Researcher: The target is large ribosomal subunit protein bL17 from the Terrabacteria group, or possibly one domain of it: MPFSKLGRNKSQRRALLRTLMTDLIVNEQIITTESKAKELQRLADKMITLAKKGTLHTRRQAARHLFDEKINEETTVLQKLFQKLASQYLNCQGGYTRVIKTVPRRGDAAPMAIIAFA

The starting binder is a nanobody, numbered sequentially along its chain: QVQLVESGGGLVQAGGSLRLSCAASGFISSDAYLGWYRQAPGKEREFVAAIHWSDGSTYYADSVKGRFTISRDNAKNTVYLQMNSLKPEDTAVYYCAVIQRPRGSIGILYIYWGQGTQVTVSS

Predicted starting complex, target first:
Amino acid sequence: MPFSKLGRNKSQRRALLRTLMTDLIVNEQIITTESKAKELQRLADKMITLAKKGTLHTRRQAARHLFDEKINEETTVLQKLFQKLASQYLNCQGGYTRVIKTVPRRGDAAPMAIIAFA
Amino acid sequence: QVQLVESGGGLVQAGGSLRLSCAASGFISSDAYLGWYRQAPGKEREFVAAIHWSDGSTYYADSVKGRFTISRDNAKNTVYLQMNSLKPEDTAVYYCAVIQRPRGSIGILYIYWGQGTQVTVSS
Repeated sequence: MPFSKLGRNKSQRRALLRTLMTDLIVNEQIITTESKAKELQRLADKMITLAKKGTLHTRRQAARHLFDEKINEETTVLQKLFQKLASQYLNCQGGYTRVIKTVPRRGDAAPMAIIAFA
Repeated sequence: QVQLVESGGGLVQAGGSLRLSCAASGFISSDAYLGWYRQAPGKEREFVAAIHWSDGSTYYADSVKGRFTISRDNAKNTVYLQMNSLKPEDTAVYYCAVIQRPRGSIGILYIYWGQGTQVTVSS
């Protein structure tokens, strides 16, 4: 994926984080740059917290940070977040993901990390 | 999907050596990394070593540099970790891992884990 600092970085960053958040929910682990993984970790904590509350309002808030694609015929991304992932962490207070450093990216040697639900 | 089976773990005295093997089956991309992570009781899983599948470039955590050597046998779809001068701090479950894009996928890299093999280093 090309790296760019041009244009409206805040809007582009939100769209990228939305994609990454979607992929993290779908796959429960992903690999990205260390800086994006740390930023995504903060968003994922917010998303699990919203899902644990489980209200219509929190569902609408969560929907702004992901693309609610179908994972399979029965389950969307938002449904997985609110039903499966939230139930796994009902007795936890934060710390829902882990970030593990890994090999640098080829080409630019960017520091990379794995982010996964704990 | 790729599947990974580790072997070679066990009990060894400090200063000793062990060789871990990881047999991979299924799809392995030419630009994949194969490697080893470890997790001690009560600690986070951490990177140990990795090798690029096609060109053989190696990467090591600082804590193991000079003591551990990663190698590969592409014909056998196997990666090895030679662990020398073992210390009690090396005691952990060692996991084989593959980092690659899934077959037919564009975009996000995934990590695939083996089941792990226990390494215990006694003083």

Modeller: All structures and outcomes here are computed predictions, with no binding measurements behind them.

Researcher: With A50->V + L109->V in the starting nanobody, is the predicted binding stronger or weaker?

Modeller: Weaker. In CDR2, V50 rests against target V103, which alanine only grazed. In CDR3, V109 keeps leucine's contact with target I31 and adds a hydrogen bond between their backbones. These apparent gains don't explain the loss, and we keep the starting design.

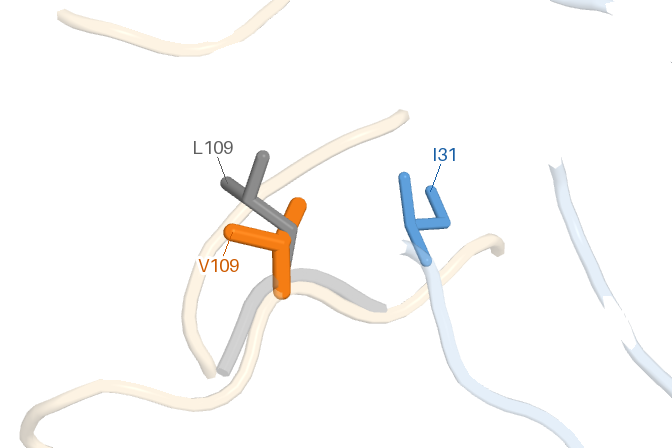
L109->V beside target I31, with the old side chain gray, the new one orange and target residues blue. Dashes in these pictures mark polar contacts in a single prediction; a bond that most other predictions lack is treated as absent in the text.

Researcher: If S57->Y + I111->L were made, would predicted binding suffer?

Modeller: Yes, so neither stays. Y57 in CDR2 gains contact with target R106, but binder H52 loses it. L111 in CDR3 keeps the backbone hydrogen bond to target Q29 but no longer nestles against that residue, and framework W113 loses target I114. Those losses may outweigh the gain.

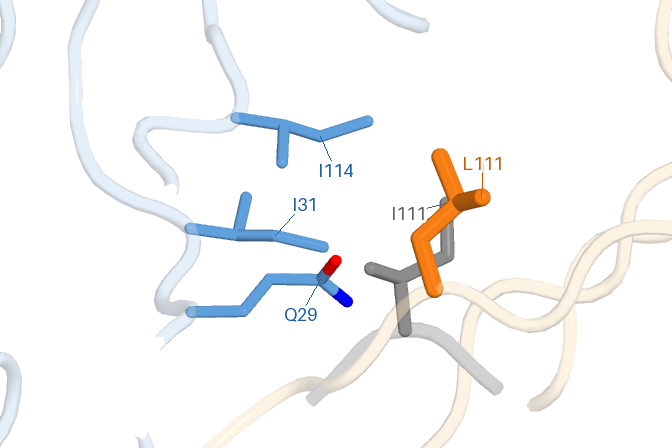
I111->L with target Q29, I31 and I114.

Researcher: Give me a call from the predictions on Y110->W + I111->E: keep, cut, or indifferent?

Modeller: Cut; predicted binding worsens sharply, and the model cannot place the binder reliably. Previously, binder Y110 hydrogen-bonded to target N27, and I111 lay against target Q29 and I114. A charge beside hydrophobic I114 could be costly, as could tryptophan's bulk, but the two effects can't be separated.

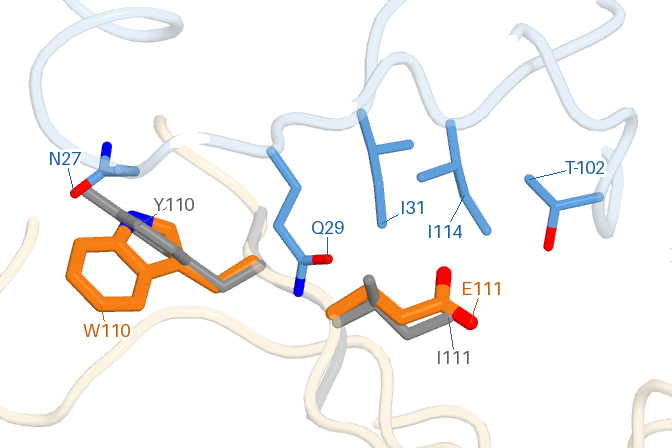
Y110->W + I111->E with target N27, Q29, I31, T102 and I114.

Researcher: Weaker or stronger in the model: the binder with Y33->M + I108->R?

Modeller: Stronger, making this the best design so far. In CDR3, I108 lay against target D23 and I30, whereas R108 forms a salt bridge with D23, plausibly a better match for an acidic side chain. In CDR1, M33 keeps tyrosine's contact with target V103 but gives up R106. Binder L109 also slips off target I31. Either change could supply the gain.

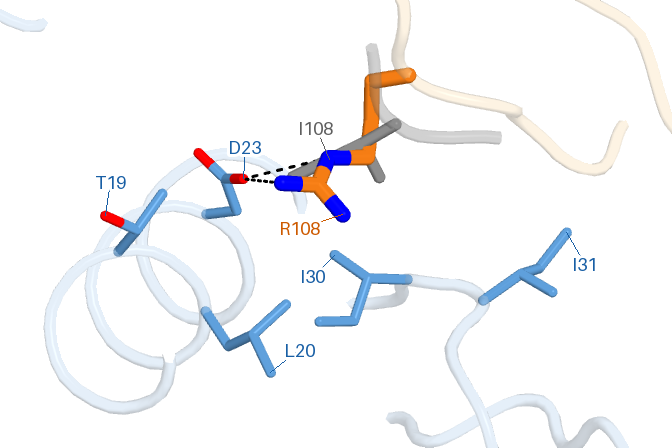
I108->R with target T19, L20, D23, I30 and I31.

Researcher: In the computational model, does I99->F tighten or loosen the complex?

Modeller: It loosens it, so I99 stays. This CDR3 isoleucine touches target I31. Phenylalanine reaches I114 as well, and binder L109 regains I31. The added contacts don't account for the result, though a rigid ring may fit awkwardly here.

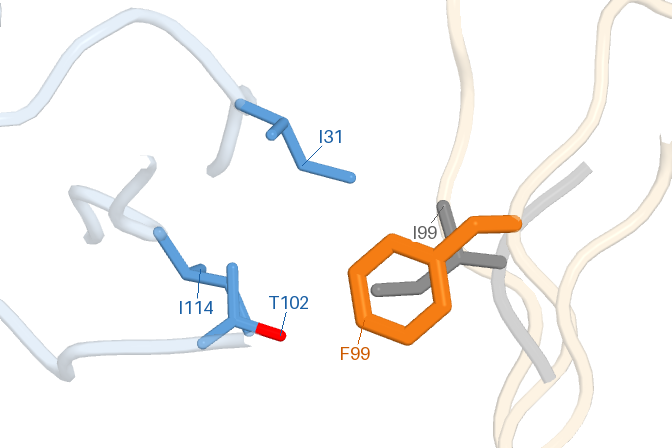
I99->F with target I31, T102 and I114.

Researcher: True or false: with Y59->W, the binder is predicted to bind less well than the best design so far.

Modeller: False; it is expected to bind about as well. Either ring at this CDR2 position lies against target V103, so the larger one seems to add little. We keep Y59.

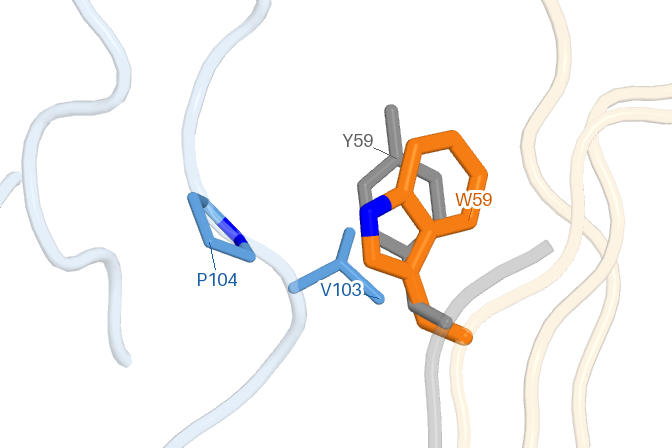
Y59->W with target V103 and P104.

Researcher: Would you expect a stronger or weaker binder from P102->I + R108->I?

Modeller: Weaker, so both are dropped. Binder position 102, in CDR3, makes no lasting target contact either way. I108 still touches target D23 but cannot form the salt bridge, and new contacts from binder L109 to target I31 and Y110 to target Q29 don't compensate. That suggests D23 prefers a polar partner, although removing proline could also alter the loop.

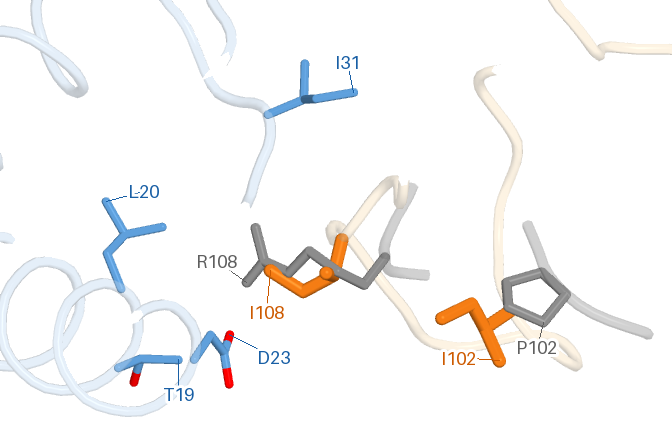
P102->I + R108->I with target T19, L20, D23 and I31.

Researcher: Would modelled binding suffer with R108->H + L109->Y?

Modeller: No, it would hold roughly steady. H108 replaces the salt bridge to target D23 with a hydrogen bond, while Y109, like leucine, only brushes target I31. A hydrogen bond may therefore be enough in this setting. With no clear gain, R108 and L109 remain.

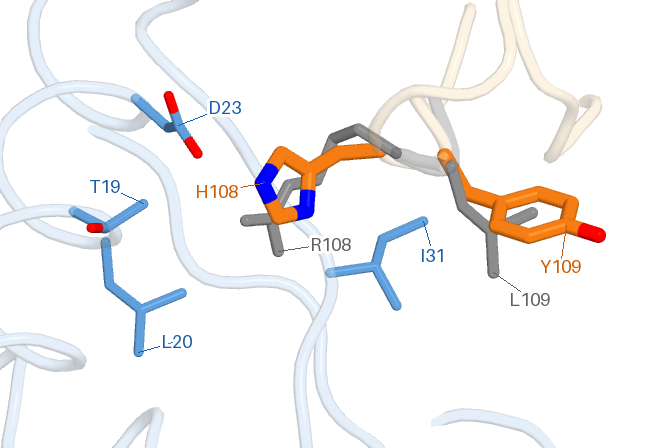
R108->H + L109->Y with target T19, L20, D23 and I31.

Researcher: Keep, cut, or indifferent on Y59->I + R108->N?

Modeller: Cut; predicted binding is much worse. N108 trades the salt bridge for a hydrogen bond to target D23 and touches I30, and binder L109 regains target I31. I59, however, loses tyrosine's hold on target V103. Since a hydrogen bond at 108 was tolerated with histidine, I suspect the missing ring, though asparagine may share the blame.

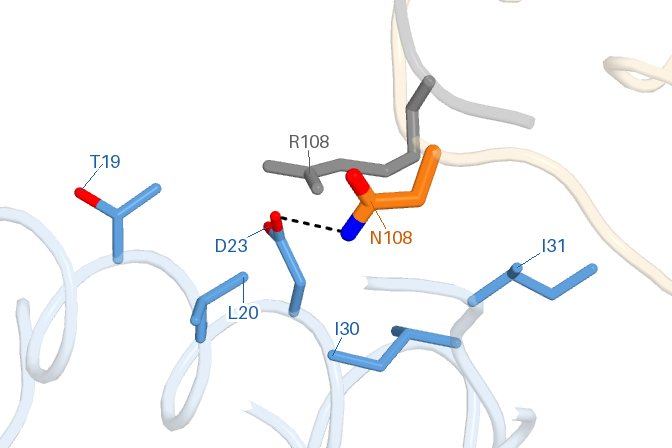
R108->N with target T19, L20, D23, I30 and I31.

Researcher: With M33->E + H52->W, is the binder computed to be weaker or stronger?

Modeller: Stronger, and we carry both forward. In CDR2, H52 touched and hydrogen-bonded to target R106. W52 gives up that bond but spans both V103 and R106, and framework F47 gains target T102. E33 has less contact with V103 than methionine did. Tryptophan's broad face, suited to both valine and arginine, is the likelier contributor, but it isn't tested alone.

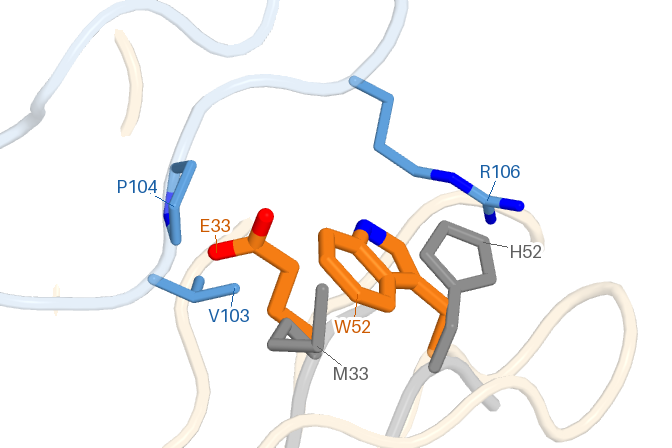
M33->E + H52->W with target V103, P104 and R106.

Researcher: Does Y110->R tighten or loosen the modelled complex?

Modeller: It tightens it, giving a new best design so far. Binder Y110 lay against target N27. Arginine keeps that contact, hydrogen-bonds to N27 and reaches target D23 for a salt bridge. This change stands alone, so it earns the credit, probably because a long, positive side chain can serve both residues.

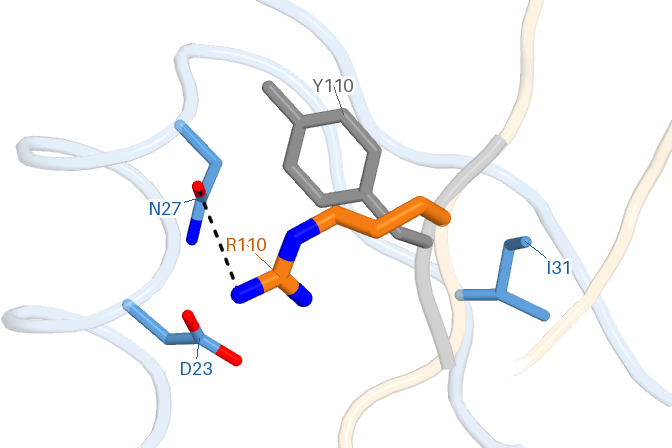
Y110->R with target D23, N27 and I31.

Researcher: True or false: D55->W + R110->S lowers predicted binding relative to the best design so far.

Modeller: True, so we keep D55 and R110. In CDR2, W55 leans on target R106 where aspartate formed a salt bridge. Short S110 loses target D23 and N27 and only skims I31. Binder S57 also loses its hydrogen bond to R106, and framework Y37 its packing against target T102. Giving up charge pairs at both sites is a plausible cause.

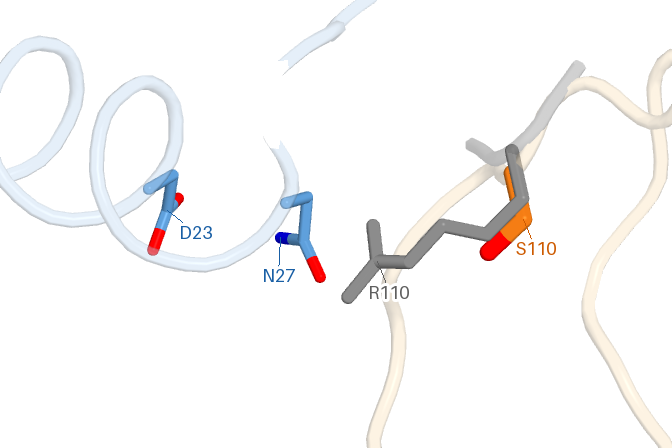
R110->S with target D23 and N27.

Researcher: Would you call the predicted result of L34->M a stronger or weaker binder?

Modeller: Neither; it is comparable to before. Neither side chain at this CDR1 position makes sustained contact with the target, and the two are chemically similar. L34 stays.

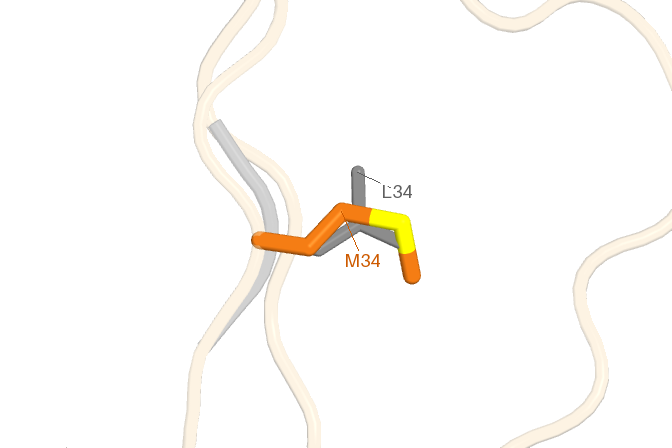
L34->M, with no target residue close enough to be drawn.

Researcher: If E33->R + I106->G were made, would you expect binding to suffer?

Modeller: No, predicted binding improves, and both are kept. R33 lies against target V103, as glutamate does in the best design so far. Binder position 106, in CDR3, has no stable target contact before or after. Elsewhere, binder A50 gains target V103 and I99 gains target T102, while F47 loses V103. The interface may settle differently, perhaps helped by glycine's flexibility, but the contacts don't single out a cause.

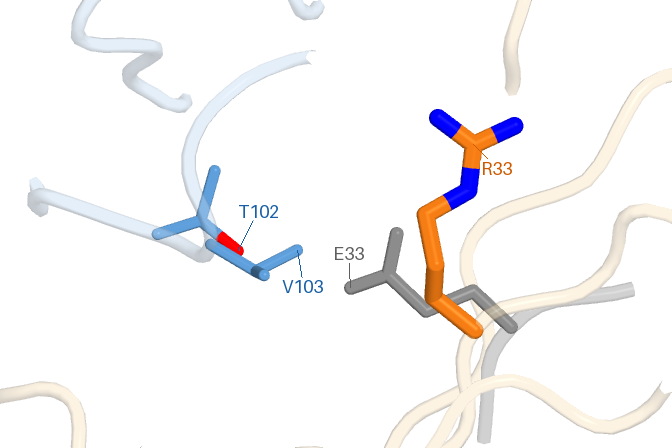
E33->R with target T102 and V103.

Researcher: What is your call on R33->F + I111->L: keep, cut, or indifferent?

Modeller: Cut; predicted binding falls steeply. F33 still touches target V103, but binder A50 and W52 lose it, and F47 shifts from target T102 to V103. L111 retains the backbone hydrogen bond to target Q29 and contact with Q29 and I114, but loses I31. The ring may crowd its neighbours, or leucine's different branching may fit poorly; both designs with L111 fare worse.

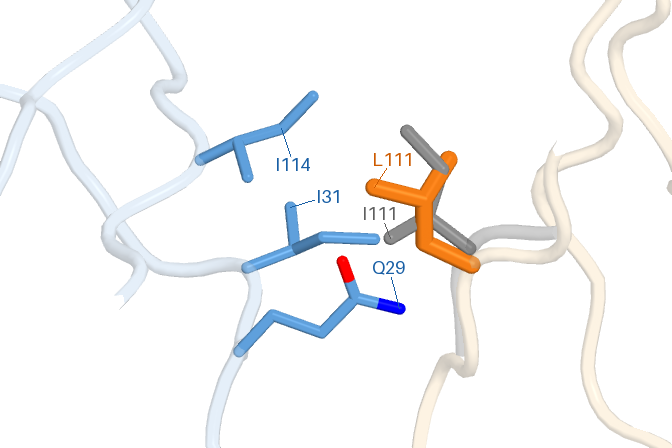
I111->L with target Q29, I31 and I114.

Researcher: Which design is best overall?

Modeller: The one carrying Y33->R + H52->W + I106->G + I108->R + Y110->R. It is predicted to bind far better than the start, with a confidently modelled interface: QVQLVESGGGLVQAGGSLRLSCAASGFISSDARLGWYRQAPGKEREFVAAIWWSDGSTYYADSVKGRFTISRDNAKNTVYLQMNSLKPEDTAVYYCAVIQRPRGSGGRLRIYWGQGTQVTVSS

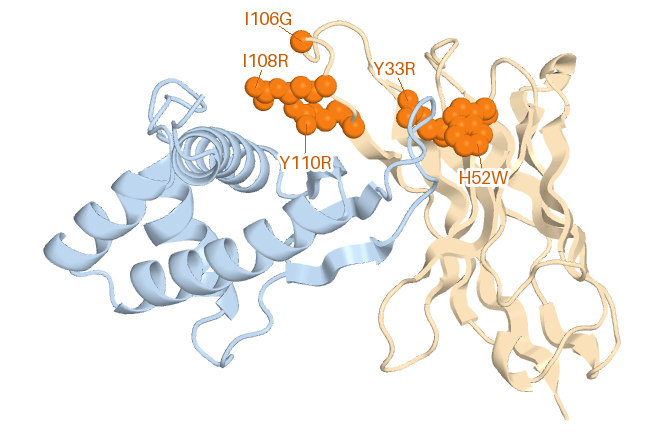
The whole final complex, with the target pale blue, the binder pale orange and side chains that differ from the start as orange spheres.

Researcher: What does this target want from a binder?

Modeller: At the helical target residue D23, the predictions favor long, positive side chains. Binder R108 and R110 both form salt bridges there, with the clearest evidence for R110. Histidine at 108 seems tolerated.

Against the target's strands, they favor keeping binder I99 and I111 on I31 and I114, with I111's backbone hydrogen-bonded to Q29. The framework contributes too: binder Y37 and W113 touch target I114 and hydrogen-bond to T102 and Q29 respectively, while binder E44 pairs with target R98.

At the target loop holding V103 and R106, they favor aromatic rings at binder 52 and 59, with D55 and S57 as polar partners for R106. Binder R33 also rests on V103, though its own contribution is uncertain.

They disfavor phenylalanine at binder 99. From paired changes, and so less certainly, they also argue against replacing I111, removing the ring at 59, putting phenylalanine at 33, or swapping charged residues at 55, 108 and 110 for hydrophobic or very short ones. Extra contact alone does not reliably improve predicted binding.